User: The target is a Knr4/Smi1-like domain-containing protein from Bacillota. Its site spans helices, strands and loops, mixing hydrophobic and charged side chains. The binder is a nanobody, and numbering runs sequentially along each chain.

Target sequence: MYQQNQSIIYPLPTDTLLQEREVAWRVKLPDDYKGFIKKENGVIPSKRYFHFEHNEKVIDRFLSILAISGEKTEEDYDIGVVSTQLEGRIVFDEDNVGMQLIPIAALFGGDFVCLNYVKETENPSICIWYHEESYELEPAIEFLANNFTEFLAMLQD

Starting nanobody: QVKLQESGGGLVQPGGSLRLSCASSVPVSSFDNVGWYRQAPGKQRELVAGINSGGSTYYADSVKGRFTISRDDAKNTVFLQMNSLTTEDTAVYYCNALRFGSGRIEDYWGQGTQVTVSS

Co-folded model of the target and the binder:
Amino acid sequence: MYQQNQSIIYPLPTDTLLQEREVAWRVKLPDDYKGFIKKENGVIPSKRYFHFEHNEKVIDRFLSILAISGEKTEEDYDIGVVSTQLEGRIVFDEDNVGMQLIPIAALFGGDFVCLNYVKETENPSICIWYHEESYELEPAIEFLANNFTEFLAMLQD
Amino acid sequence: QVKLQESGGGLVQPGGSLRLSCASSVPVSSFDNVGWYRQAPGKQRELVAGINSGGSTYYADSVKGRFTISRDDAKNTVFLQMNSLTTEDTAVYYCNALRFGSGRIEDYWGQGTQVTVSS
Repeated sequence: MYQQNQSIIYPLPTDTLLQEREVAWRVKLPDDYKGFIKKENGVIPSKRYFHFEHNEKVIDRFLSILAISGEKTEEDYDIGVVSTQLEGRIVFDEDNVGMQLIPIAALFGGDFVCLNYVKETENPSICIWYHEESYELEPAIEFLANNFTEFLAMLQD
Repeated sequence: QVKLQESGGGLVQPGGSLRLSCASSVPVSSFDNVGWYRQAPGKQRELVAGINSGGSTYYADSVKGRFTISRDDAKNTVFLQMNSLTTEDTAVYYCNALRFGSGRIEDYWGQGTQVTVSS
């Protein structure tokens, strides 16, 4: 279980804030992810290691959802802030009006775990986004799990 | 420009100890995370130990209890203390640092330092 209370970033997102983000991003956040982030916003998980195919990665921390009130340090881990810093490297189609990849966890080495909305806007899969292989309008991603709950089940000590 | 410089590698007998240093040209407190990676001949580079801005650490199972990562903000250096070394620890060790919040995500790698454990 993810029990690092000292790493949780407050305030926890409200249902109203999450709905505002869904509108802004033009997606539906899955219920399992919303349940997670409303309790463990920006947490450093105790189970951080996962492997897939012939690759292994370690989570630095989950990203947070904040109502951006000018707090400097905590804003560095905000999904909106990180998404802006990645810019077109998380965009497949610049004419798309909604988010296609939403980063939700930072990994050691600079890669991110993302909600993947490329196929649909309501039931995203989970993928890894590769920092060094991604270019403007050419994100490099790899499938991890069908949903957020399955991704969490991949995490080990 | 940010530069990372590894040092402290060398030849050591099994059971010995080494302390690797990753000196930074900027405050290490400005990094969101720092990781020590190693790459043995014919193998993929692997994360051995990591430390983030909050001080939380990670260790690969193969090194738990033997290696310790630490950060010294006054010296702008991240250390890897390696105890009870075995021949399986022979590799080039690299320091990696990640920084958010400067307008883009930045990652930096050092040049590597060789660790050789042999009798």

How do they meet?

Expert: Every structure and binding outcome here is a computed prediction, with nothing measured experimentally. The nanobody's first two binding loops, CDR1 and CDR2, lie around target Asp60 and Tyr77. Its framework meets target Val58, Phe108 and Gly109, while CDR3 reaches target Leu86, Phe112 and His131.

User: Binder Asn33 in CDR1 hydrogen-bonds to target Asp60 and rests against Phe108. Does changing Asn33 to Arg hurt binding?

Expert: Yes, it hurts predicted binding, so the starting design remains the current lead. No reliable bound arrangement emerges. Arginine could pair with an aspartate in principle, but it is probably too long for this spot.

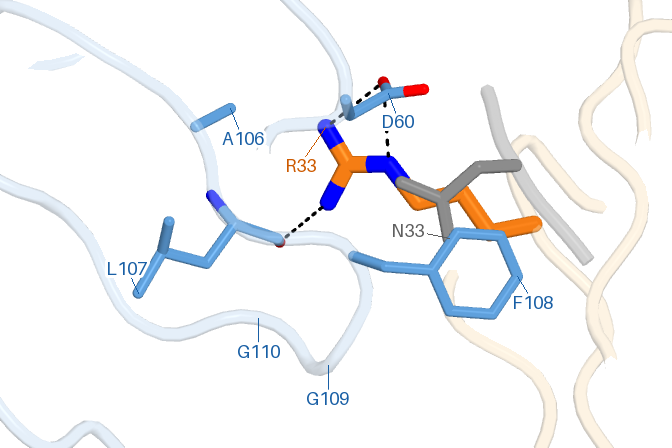
Asn33 to Arg is shown with the old side chain gray, the new one orange and target residues, including Asp60 and Phe108, blue. Only one of the repeated predictions is pictured each time, with dashes for its possible hydrogen bonds; a bond that most other predictions lack is treated as absent in the text.

User: Binder Asp32 in CDR1 sits near target Asp76, and binder Arg104 in CDR3 near target Arg89. Does binding survive Asp32 to Asn plus Arg104 to Gly intact?

Expert: Yes, and it is predicted to improve greatly, making this candidate the current lead. Asn32 lies against target Tyr77, hydrogen-bonding to it through both backbone and side chain, while Gly104 only grazes target Gln85. Relief of like-charge repulsion at both spots is a plausible reason, though neither change can be credited alone.

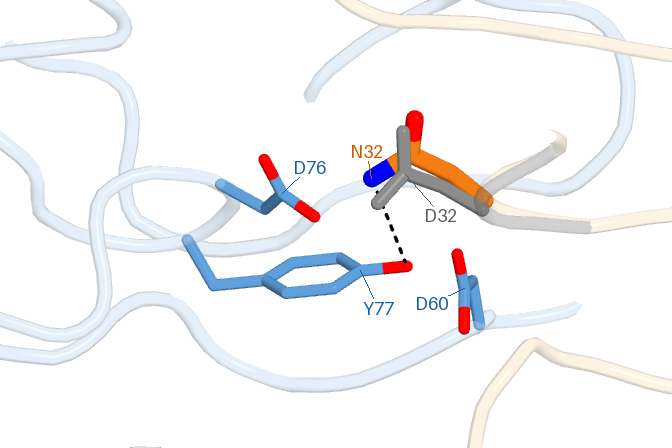
Asp32 to Asn is shown with target Asp60, Asp76 and Tyr77.

User: Binder Ser102 in CDR3 has no consistent target contact. If Ser102 to Arg were adopted, would it be worth keeping?

Expert: Not especially; computed binding barely changes, and serine stays. The arginine just brushes target Gln85, suggesting a position at the margin of the interface.

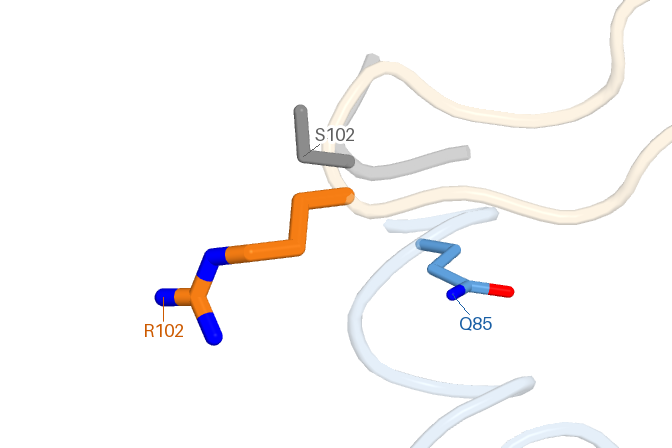
Ser102 to Arg is shown with target Gln85.

User: My colleague thinks changing binder Asn32 to Arg, replacing that partner of target Tyr77, gives poorer binding than the current lead. Is that true?

Expert: Yes, predicted binding is far poorer. Arg32 contacts target Asp76 and forms a salt bridge with it, but gives up the bonds to Tyr77. Binder Phe100 also trades target Tyr77 for Gln85, and binder Gln44 gains a hydrogen bond to the backbone of target His54. The gains apparently cannot repay the losses around Tyr77.

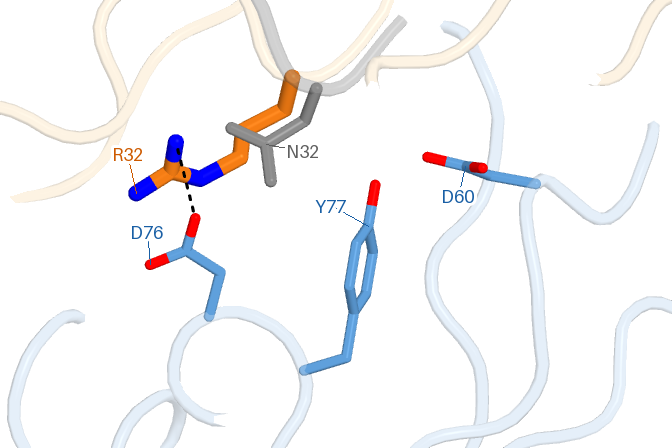
Asn32 to Arg is shown with target Asp60, Asp76 and Tyr77.

User: In CDR1, Asn32 bonds to target Tyr77 and Val34 lightly touches target Phe108. Does Asn32 to Asp with Val34 to Thr hurt binding?

Expert: Yes, severely in the prediction, which finds no dependable placement for the nanobody. Restoring a negative charge near target Asp76 may be responsible, but the more polar threonine could also contribute.

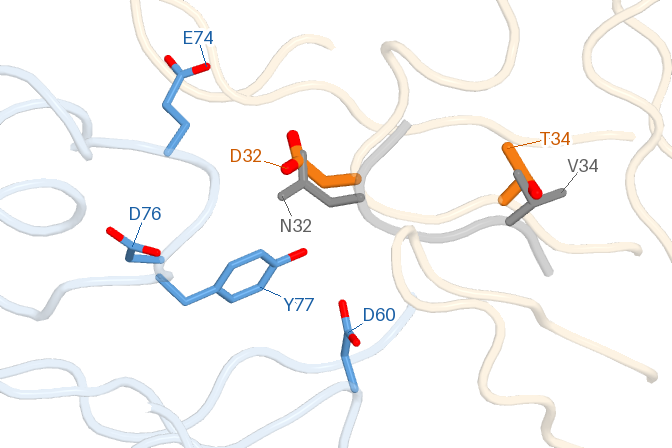
Asn32 to Asp and Val34 to Thr are shown with target Asp60, Glu74, Asp76 and Tyr77.

User: In CDR2, Gly50 skims target Phe108, while Ser56 rests on target Ile44 and hydrogen-bonds to Arg48. Does binding survive Gly50 to Leu plus Ser56 to Gly intact?

Expert: No, it is expected to weaken sharply, and the new contacts are too uncertain to describe. Leucine may crowd target Phe108, and glycine lacks serine's bonding hydroxyl. Either or both could matter.

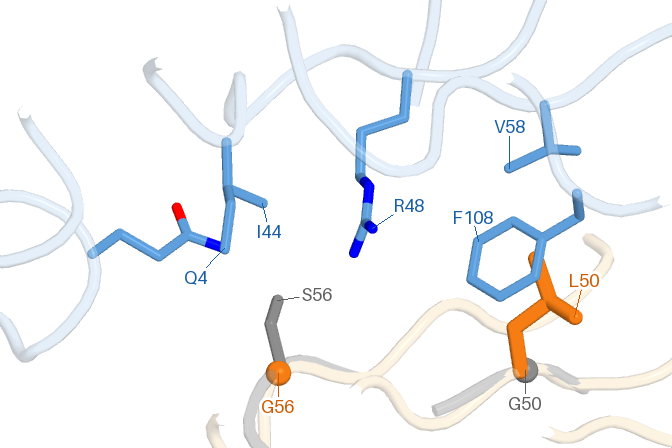
Gly50 to Leu and Ser56 to Gly are laid onto the earlier design's pose, with target Ile44, Arg48, Val58 and Phe108.

User: Binder Thr57 in CDR2 hydrogen-bonds through its backbone to target Arg48. Would Thr57 to Ile be worth keeping?

Expert: Not especially; modelled binding is about the same, so threonine stays. Ile57 makes only glancing contact with target Arg48, which suggests that the backbone bond contributes little.

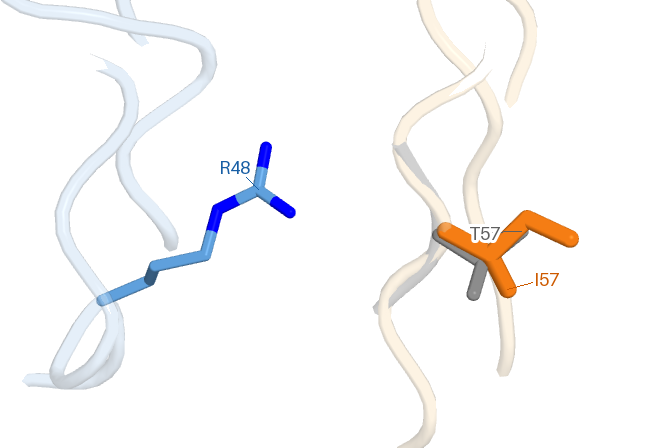
Thr57 to Ile is shown with target Arg48.

User: Binder Ser56 to Ala alters the residue touching target Ile44 and Arg48. My colleague expects poorer binding than the current lead. What is your opinion?

Expert: The prediction agrees with your colleague. Alanine still sits against target Ile44 but loses the hydrogen bond to Arg48, so the serine hydroxyl appears useful.

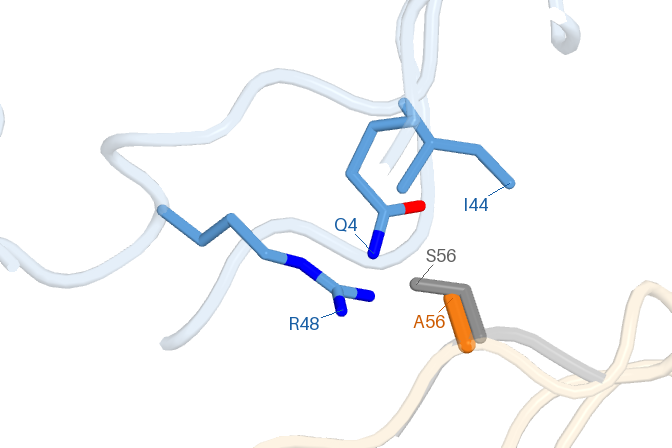
Ser56 to Ala is shown with target Gln4, Ile44 and Arg48.

User: Binder Asn33 meets target Asp60 and Phe108, and Ser53 in CDR2 grazes target Tyr77. Does Asn33 to Lys with Ser53 to Asn hurt binding?

Expert: Yes, computed binding falls steeply, with no trustworthy complex. Like arginine earlier, lysine may be too long for position 33, although the accompanying change prevents a firm attribution.

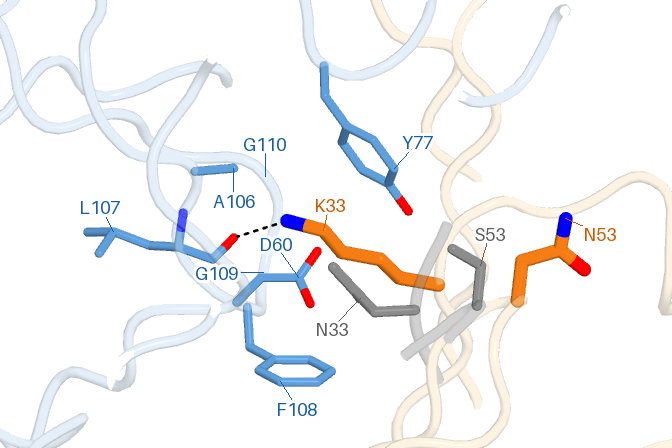
Asn33 to Lys and Ser53 to Asn are shown with target Asp60, Tyr77 and Phe108.

User: Binder Asn32 bonds to target Tyr77 through backbone and side chain. Does binding survive Asn32 to Ile intact?

Expert: Yes, it is predicted to stay about level, and the current lead keeps asparagine. Ile32 retains the backbone bond and packing with target Tyr77. Binder Phe100 exchanges target Tyr77 for Val82 and Gln85, while binder Ser56 loses target Ile44 and Arg48. These shifts may offset each other, and position 32 seems content with an uncharged residue that holds on to Tyr77.

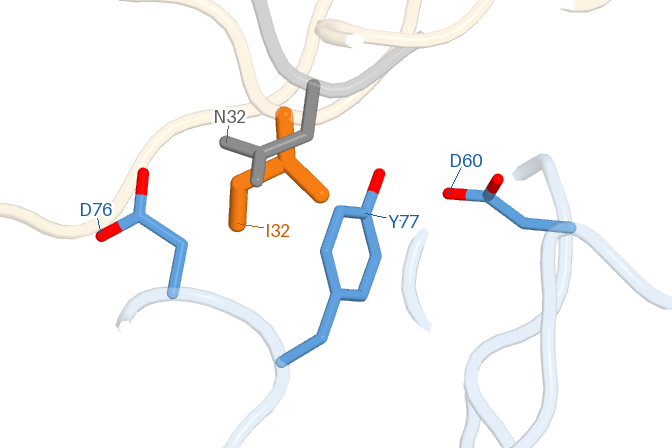
Asn32 to Ile is shown with target Asp60, Asp76 and Tyr77.

User: In CDR3, Asn96 just reaches target Gly109, and Ile105 nestles against target Leu86, Phe112 and His131. If Asn96 to Leu and Ile105 to Leu were adopted, would they be worth keeping?

Expert: No, modelled binding declines. Leu96 settles against target Gly109, but Leu105 loses target Phe112 while keeping its other partners, and binder Asp107 loses target His131. Isoleucine's branching may fit this patch better, though the two changes are not separated.

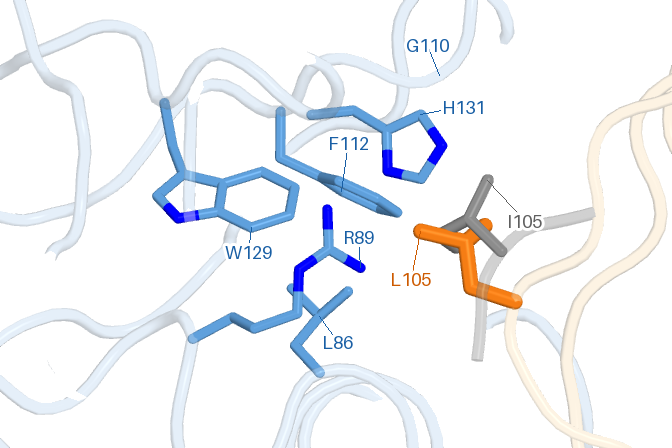
Ile105 to Leu is shown with target Leu86, Arg89, Phe112 and His131.

User: Binder Gly50 and Ser53 have faint contacts with target Phe108 and Tyr77, respectively. Is my colleague justified in expecting poorer binding from Gly50 to Arg plus Ser53 to Gly?

Expert: Yes, predicted binding is much poorer, and the nanobody has no convincing placement. Both candidates that enlarge position 50 fare badly, hinting at little room beside target Phe108, but each carries a second change.

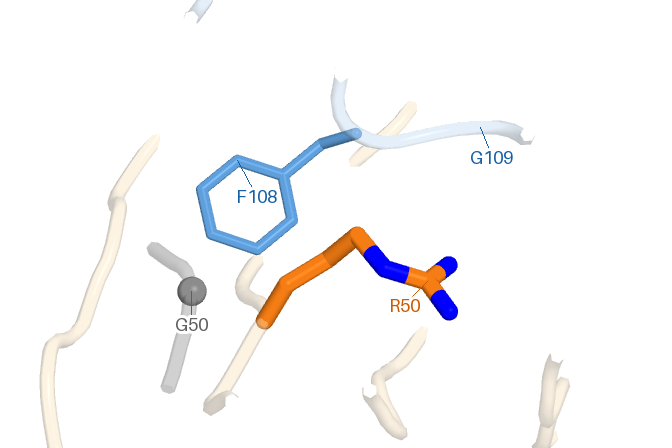
Gly50 to Arg is shown with target Phe108 and Gly109.

User: In CDR3, Leu98 lies on target Gly110, and Phe100 against target Asp76, Tyr77 and Phe112. Does Leu98 to Tyr with Phe100 to Tyr hurt binding?

Expert: Yes, the computed loss is large, and no reliable structure is available to explain it. Extra bulk at position 98 or a buried hydroxyl at position 100 could disrupt a close hydrophobic fit.

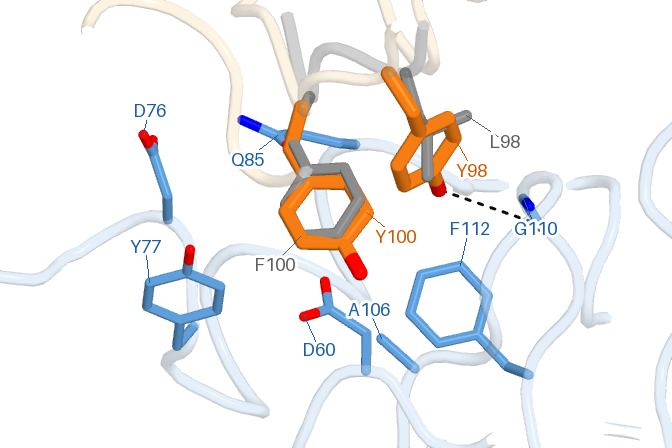
Leu98 to Tyr and Phe100 to Tyr are shown with target Asp76, Tyr77, Gly110 and Phe112.

User: Binder Asp107 in CDR3 touches target His131 and sits near Glu132. Does binding survive Asp107 to Asn intact?

Expert: Yes, and predicted binding improves, so this change joins the current lead. Asn107 keeps target His131 and hydrogen-bonds to Glu132 and the Gly109 backbone. Binder Tyr37 gains a bond to the backbone of target Phe108, and binder Asn96 now presses against target Gly109 and bonds to its backbone. The similarly sized amide probably turns repulsion into hydrogen bonding, letting its neighbors settle.

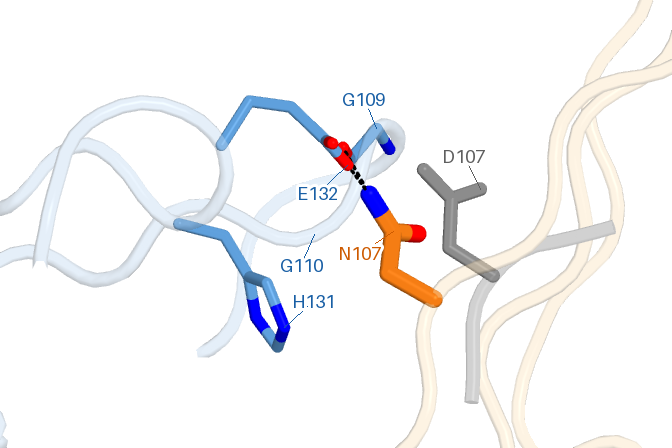
Asp107 to Asn is shown with target Gly109, Gly110, His131 and Glu132.

User: Binder Ile105 now contacts target Val82, Gln85, Leu86, Phe112 and His131, and its backbone bonds to Arg89. Would Ile105 to Asn be worth adopting?

Expert: No, expected binding drops greatly. Asn105 scarcely reaches target Leu86, Phe112 and His131, and binder Asn96 loses its hold on target Gly109. A polar amide seems a poor filler for this largely hydrophobic patch.

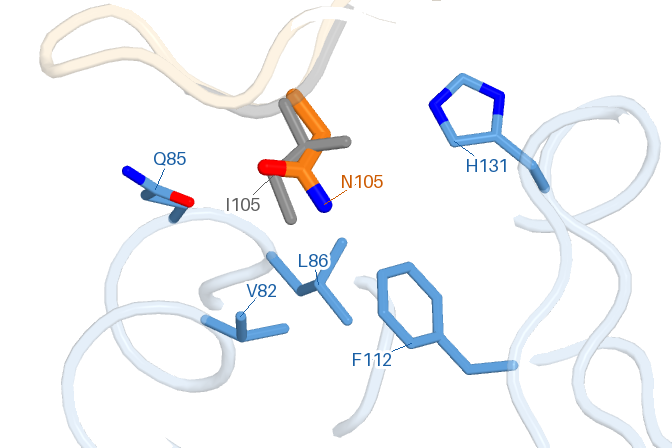
Ile105 to Asn is shown with target Val82, Gln85, Leu86, Phe112 and His131.

User: Binder Ser53 only brushes target Tyr77. Is it true, as my colleague thinks, that Ser53 to Pro binds more poorly than the current lead?

Expert: Yes, according to the prediction. Pro53 has no lasting target contact. Binder Ser56 and Thr57 lose their bonds to target Arg48, though binder Asn52 gains one, and binder Asn96 loses its packing against target Gly109. Proline's constrained backbone may reshape CDR2.

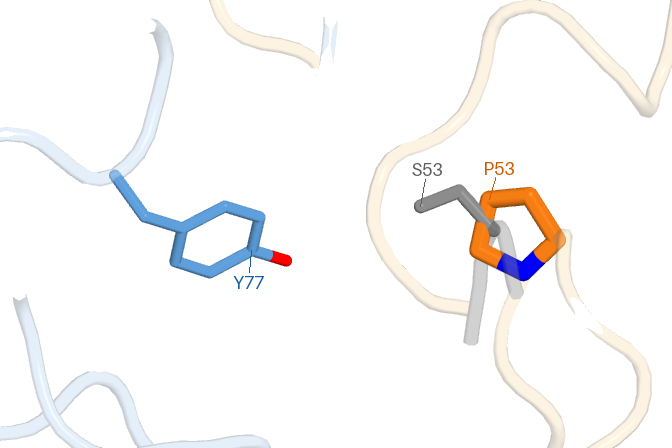
Ser53 to Pro is shown with target Tyr77.

User: Binder Gly101 in CDR3 hydrogen-bonds through its backbone to target Gln85. Does Gly101 to Arg hurt binding?

Expert: No, it helps predicted binding, and this candidate becomes the current lead. Arg101 keeps the same backbone bond, and binder Asn32 regains a hydrogen bond to target Tyr77 that is absent from the preceding lead. The arginine side chain has no evident partner, so the contacts do not fully explain the gain.

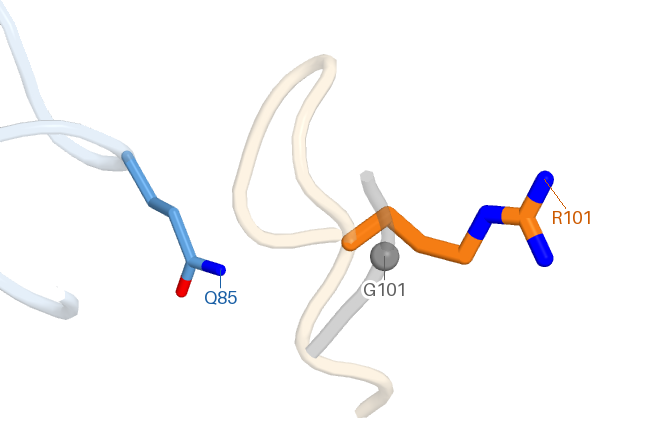
Gly101 to Arg is shown with target Gln85.

User: Which design is best overall?

Expert: The one carrying Asp32 to Asn, Gly101 to Arg, Arg104 to Gly and Asp107 to Asn, which is predicted to bind far better than the starting nanobody.

Final sequence: QVKLQESGGGLVQPGGSLRLSCASSVPVSSFNNVGWYRQAPGKQRELVAGINSGGSTYYADSVKGRFTISRDDAKNTVFLQMNSLTTEDTAVYYCNALRFRSGGIENYWGQGTQVTVSS

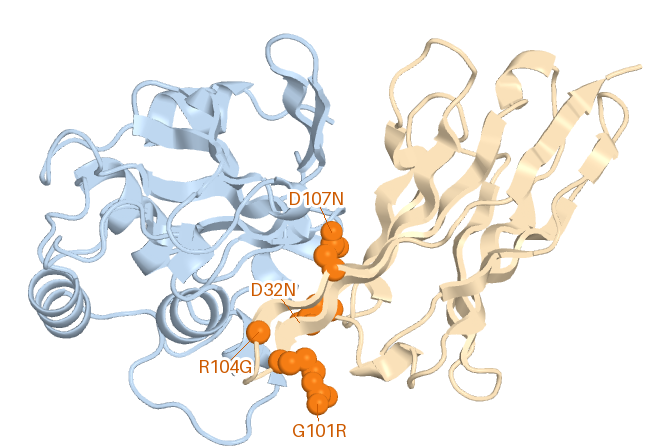
The final complex is shown with the target pale blue, the binder pale orange and side chains that differ from the start as orange spheres.

User: What does this target want from a binder?

Expert: The predictions favor hydrophobic CDR3 side chains of well-matched shape: Leu98 on target Gly110, Phe100 against target Tyr77, Val82 and Phe112, and Ile105 against target Leu86, Phe112 and His131. The evidence is clearest for Ile105. Binder Leu47 and Tyr58 add packing on target Val58, though neither is varied.

Around these, they favor neutral hydrogen-bonding groups: binder Asn33 and Asn52 for target Asp60, binder Ser56 for target Arg48, binder Asn107 for target Glu132, and binder Tyr37 and Asn96 for the target backbone around Gly109. Binder position 32 accepts asparagine or isoleucine against target Tyr77.

They disfavor an acid at binder position 107, arginine at 32 or 33, proline at 53, alanine at 56 and asparagine at 105. Paired changes also caution, less firmly, against an acid at 32, arginine at 104, bulk at 50 and tyrosines at 98 and 100. Near this target's acidic residues, a modest neutral side chain is generally a better predicted choice than a long, positively charged one.